The binder, an antibody Fv, covers a surface of a Hamadaea glyoxalase/bleomycin resistance/dioxygenase family protein where acidic loops border a hydrophobic helical patch.

Target: MFRDPFPIFLTDDITVMTAFYRDLLGFGETYRFPPSHEDEPEFVVLSLGGAQFGFGRAGSVPLHGRLRSLETGNRVEVCVYTDDVDEAVAMLRDHGTPVLFEPADQPWGERAAYVADPDGNPVLIVARI

Starting antibody: VH: EVQLVESGGGLVQPGGSLRLSCAASGFTVKFYRIHWVRQSPGKGLEWVARIFKLYDSTRYADSVKGRFTISADTSKNTAYLQMNSLRAEDTAIYYCSRIPQVGNRAMDYWGQGTLVTVSS VL: DIQMTQSPILLSASVGDRVTITCRASQDIGSNLAWYQQRTNGSPRLLIYSASNLHSGVPSRFSGSRSGTDFTLTISSLQPEDIADYYCQQTFIFPRTFGAGTKVEIK

All structures and binding effects described here are computed, not measured. Numbering is sequential along each chain, and antibody residues are marked heavy or light.

The first variant changes F to Y at light position 92, in CDR-L3, and is predicted to be neutral. The ring still rests against target A58 but leaves G59, and its hydroxyl finds no target partner. The starting design remains the parent.

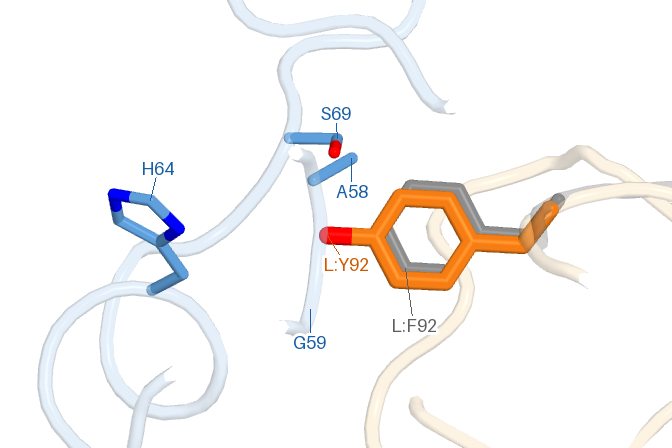
F to Y at light position 92 near target A58 and G59, with the old side chain gray, the new one orange and target residues blue. The close-ups each come from a single predicted structure, whose polar contacts are dashed; some don't hold up in repeat predictions, and the text doesn't count them.

Combining that mutation with three heavy mutations, L to Q at position 54, I to T at 99 and R to K at 105, raises predicted affinity. Heavy Q54 trades leucine's contact with target G96 for a hydrogen bond to the target H95 backbone. Heavy K105 preserves salt bridges to target D12 and D119, while heavy position 99 stays off the interface. Heavy R33 also gains a bridge to target D119. The added polar bonds may explain the gain, though no mutation can be credited alone. This variant becomes the parent.

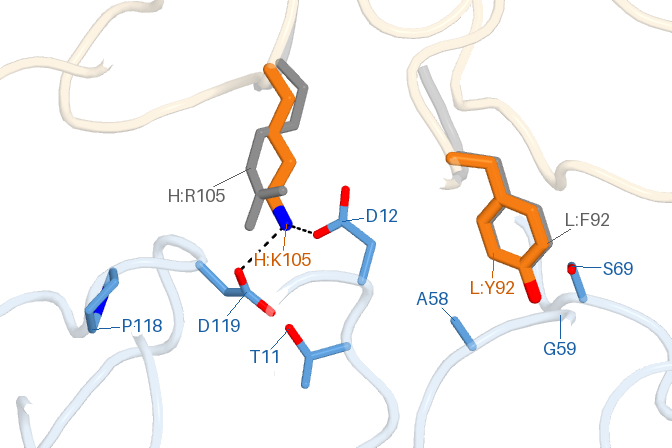
R to K at heavy position 105 and F to Y at light 92, with target D12, A58 and D119.

Three heavy CDR-H2 mutations, Y to N at position 55, S to M at 57 and R to Y at 59, are predicted to be very harmful. In the parent, heavy Y55 covers target V16, A19, F20 and P118, and heavy R59 pairs with target D13 and E40. Losing both ring and charge is a plausible cause, but the variant cannot be placed reliably.

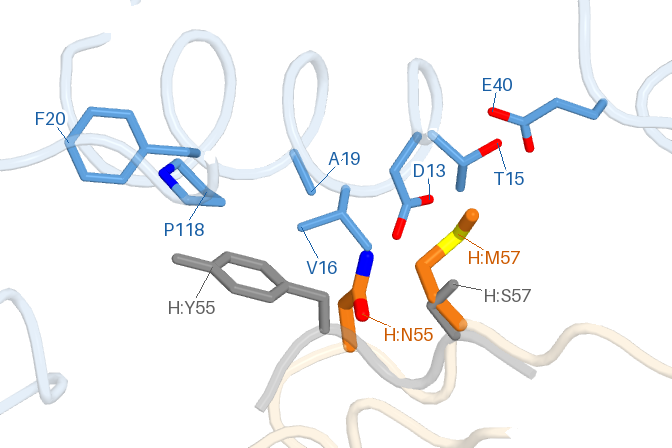
Y to N at heavy position 55 and S to M at 57, overlaid on the parent's pose near target V16, A19 and F20.

Changing K to H at heavy position 53 is predicted to be harmless. Neither residue consistently reaches the target, and the parent is kept.

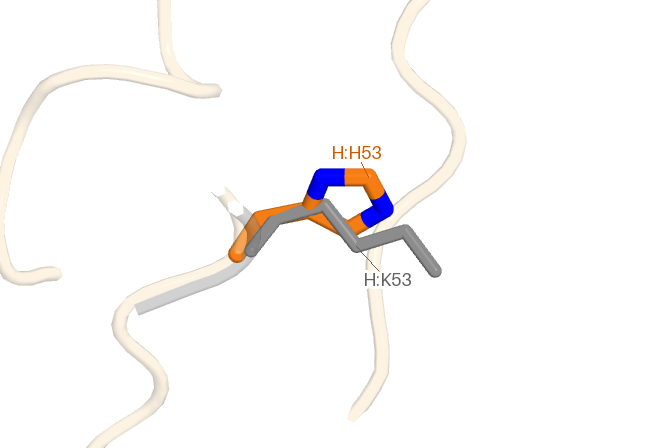
K to H at heavy position 53, with no target residue near enough to draw.

A variant with N to T at heavy position 104, M to F at heavy 107 and N to R at light 32 is predicted to bind more tightly. Neither heavy position engages the target before or after, and light R32 only grazes target S69, so the contacts do not explain the gain. All three are carried forward.

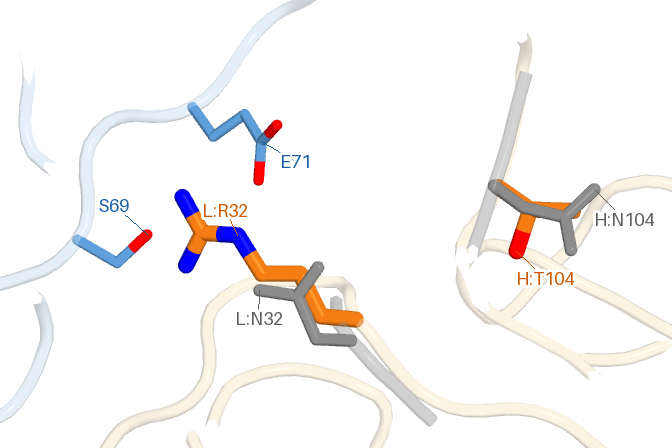
N to R at light position 32 and N to T at heavy 104, with target S69 and E71.

With R to Y at heavy position 59, R back to N at light 32 and I to L at light 93, predicted affinity falls. Heavy Y59 keeps a hydrogen bond to the target D12 backbone and adds one to target E40, but cannot replace arginine's salt bridge to target D13. Light D28 also loses its hold on target S69. Either loss may contribute, and the parent stands.

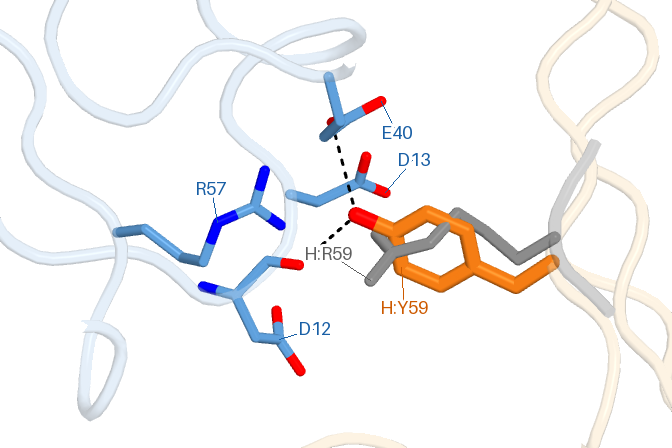
R to Y at heavy position 59, with target D12, D13 and E40.

On its own, S to G at heavy position 57 is expected to enhance affinity. Serine only brushes target D13 and V16, and glycine brushes just the latter. Nearby, heavy Q54 settles against target H95 and heavy R59 against target E40, suggesting that a smaller, more flexible residue lets the loop fit more closely. This is the new parent.

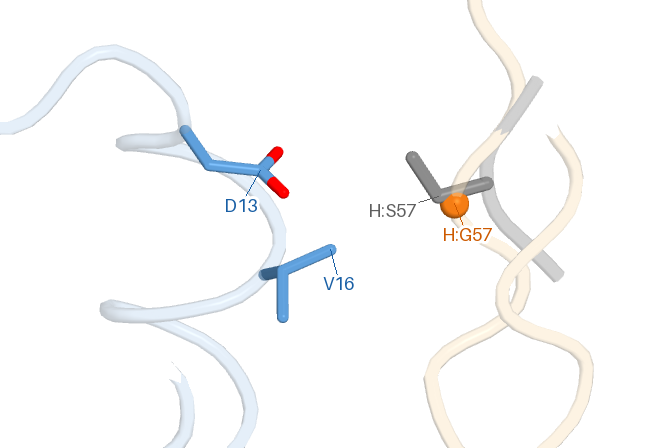
S to G at heavy position 57, beside target D13 and V16.

In the light chain, D to T at position 28, G to Q at 30 and F to N at 94 are together predicted to be deleterious. Light positions 28 and 32 lose their hydrogen bonds to target S69, and light N94 scarcely reaches target D12, where the ring lay. New contacts from light Q30 to target S69 and light S31 to target E71 apparently fail to compensate.

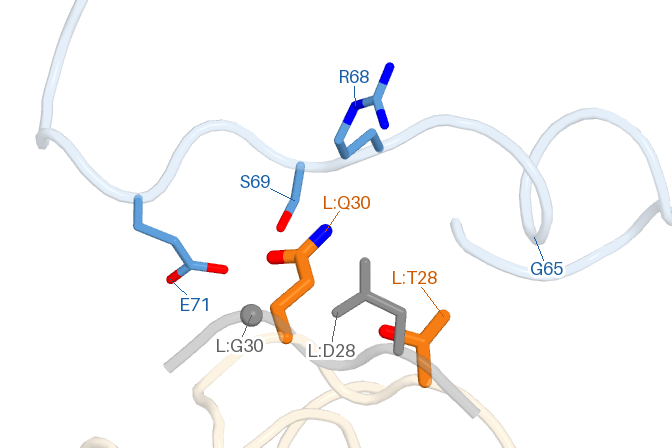
D to T at light position 28 and G to Q at 30, near target G65, S69 and E71.

Mutating R to N at heavy position 33, R to G at heavy 50 and Y to D at heavy 55 is expected to reduce affinity sharply. No dependable binding geometry emerges. Both parent arginines pair with target D13, so the likely trouble is lost charge pairing, along with a carboxylate where a ring covered hydrophobic surface.

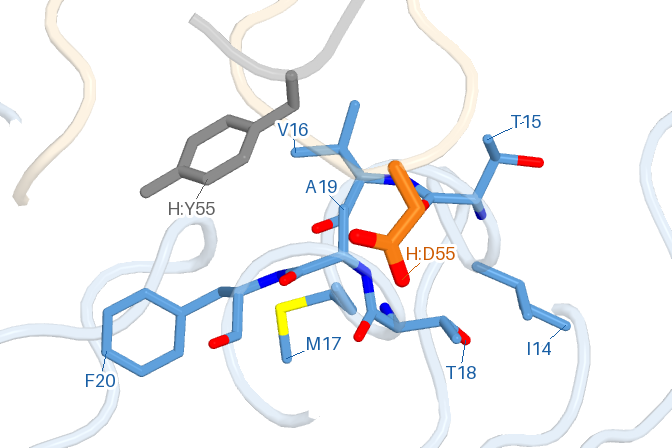
Y to D at heavy position 55, overlaid on the parent's pose near target V16, A19 and F20.

Predicted affinity holds steady with F to Y at heavy position 52. Either ring lies against target V16, and the hydroxyl adds no contact. The mutation is not kept.

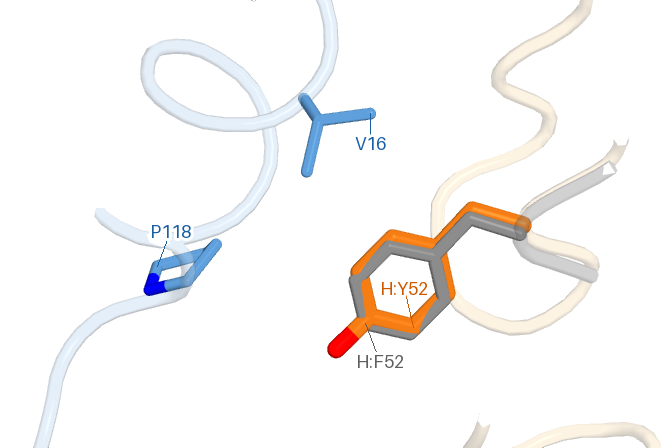
F to Y at heavy position 52, with target V16 and P118.

The next variant has K to I at heavy position 105, Y to S at light 92 and I to V at light 93, and is predicted to bind more weakly. Heavy I105 gives up the salt bridges to target D12 and D119, while the smaller light residues lose close contact with target A58 and G59. Both charge and fit probably suffer.

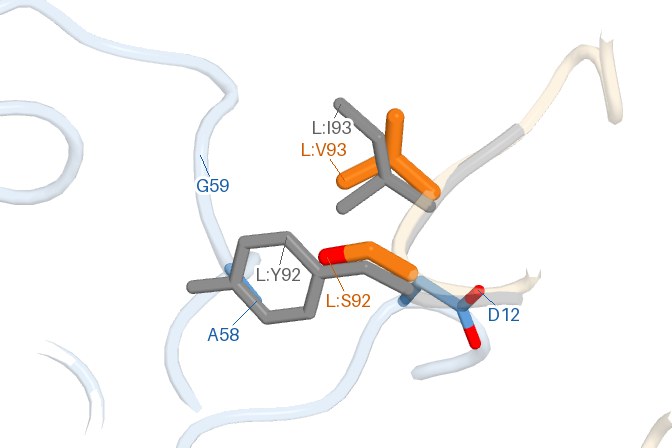
I to V at light position 93 and Y to S at 92, with target D12, A58 and G59.

Predicted affinity falls steeply with R to W at heavy position 33, Y to H at heavy 55, G to W at light 30 and S to Y at light 31. The modelled placement is too uncertain to assign contacts. However, tryptophan cannot reproduce heavy R33's bridges to target D13 and D119, and histidine offers the helical patch a smaller, more polar ring.

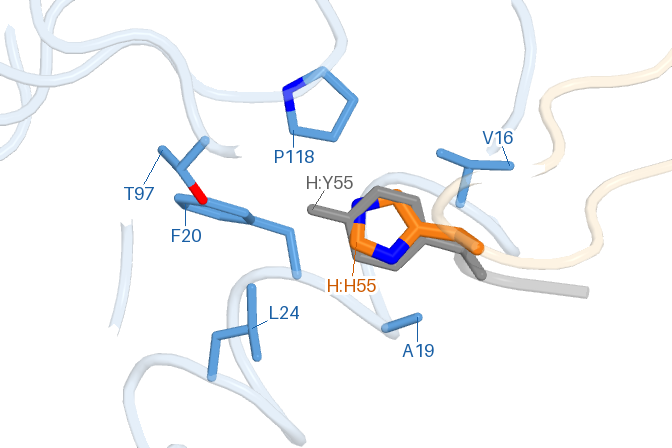
Y to H at heavy position 55, with target V16, F20, L24 and P118.

Together, Y to L at heavy position 55, K to A at heavy 105, D to S at light 28 and I to L at light 93 are predicted to be strongly deleterious. Heavy L55 still meets target V16, A19 and F20 but misses L24 and P118, which tyrosine reaches. Heavy positions 105 and 33 lose their salt bridges, and light 28 its hydrogen bond, so the cost may be shared.

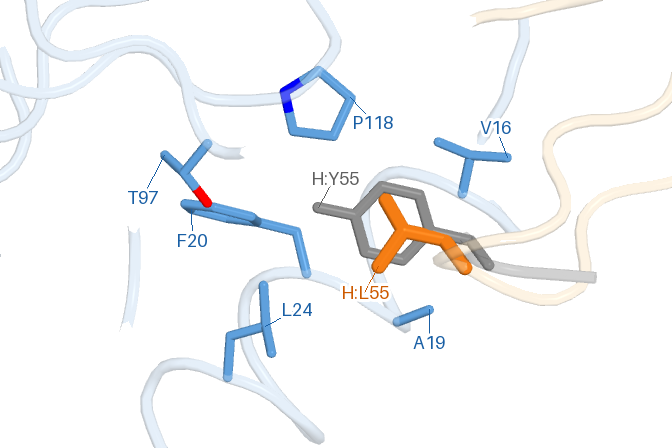
Y to L at heavy position 55, with target V16, A19, F20, L24 and P118.

A variant carrying F to G at heavy position 31, G to L at light 30 and I to F at light 93 is predicted to bind far more weakly. Glycine removes the ring that lay against target H95 and G96, and light position 93 shifts from target D12 toward G59. Light L30 reaches target S69 and E71, perhaps displacing light D28 and R32, whose hydrogen bonds to that serine disappear.

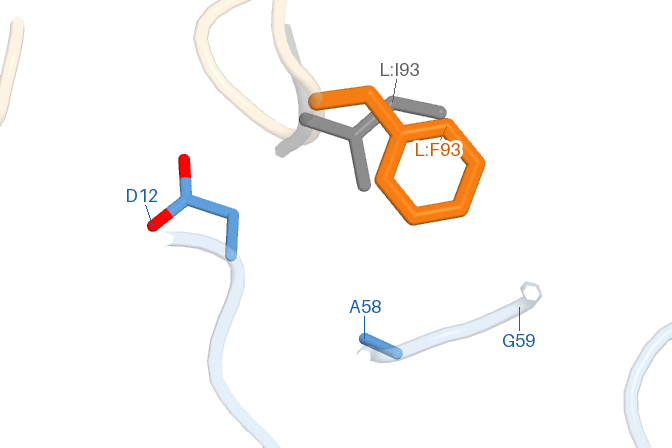
I to F at light position 93, with target D12, A58 and G59.

Changing F to P at heavy position 31, G to Y at heavy 57, R to T at heavy 59 and R to K at light 32 is predicted to be very harmful. Heavy P31 retains target G96 but loses H95, while heavy T59 and light K32 disengage. Heavy Y57 contacts target T15, V16 and E40, seemingly a poor exchange for heavy R59's salt bridges.

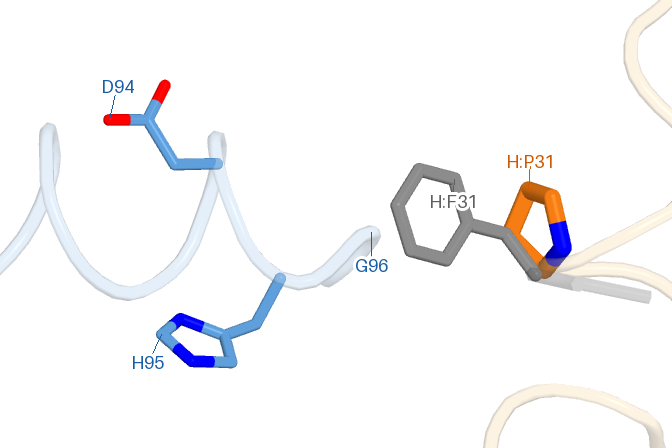
F to P at heavy position 31, with target D94, H95 and G96.

The best design is therefore the parent that acquired heavy G57. It also carries heavy Q54, T99, T104, K105 and F107 and light R32 and Y92, and is predicted to bind far more tightly than the start, with a confidently modelled interface.

Final antibody: VH: EVQLVESGGGLVQPGGSLRLSCAASGFTVKFYRIHWVRQSPGKGLEWVARIFKQYDGTRYADSVKGRFTISADTSKNTAYLQMNSLRAEDTAIYYCSRTPQVGTKAFDYWGQGTLVTVSS VL: DIQMTQSPILLSASVGDRVTITCRASQDIGSRLAWYQQRTNGSPRLLIYSASNLHSGVPSRFSGSRSGTDFTLTISSLQPEDIADYYCQQTYIFPRTFGAGTKVEIK

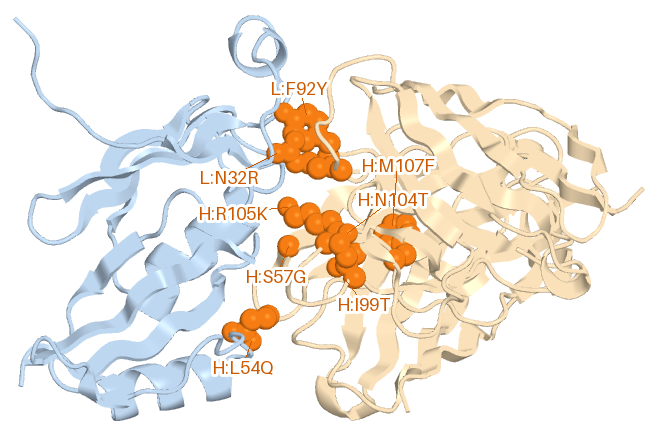
The final complex, with the target pale blue, the antibody pale orange and mutated side chains as orange spheres.

The predictions favor positive side chains facing target D12, D13, E40 and D119, supplied by heavy R33, R50, R59 and K105 and light R96. They favor aromatic rings at heavy 55 and 52 on the helical patch and at heavy 31 against target H95 and G96, with glycine at heavy 57. Bulky residues at light 92 to 94 cover target D12, A58 and G59, while heavy Q54 and light D28 and R32 supply hydrogen bonds. Most of these preferences are inferred from combined mutations. They argue against removing the paired charges, shrinking the interface rings, or adding bulk at light 30 at the expense of hydrogen bonds to target S69.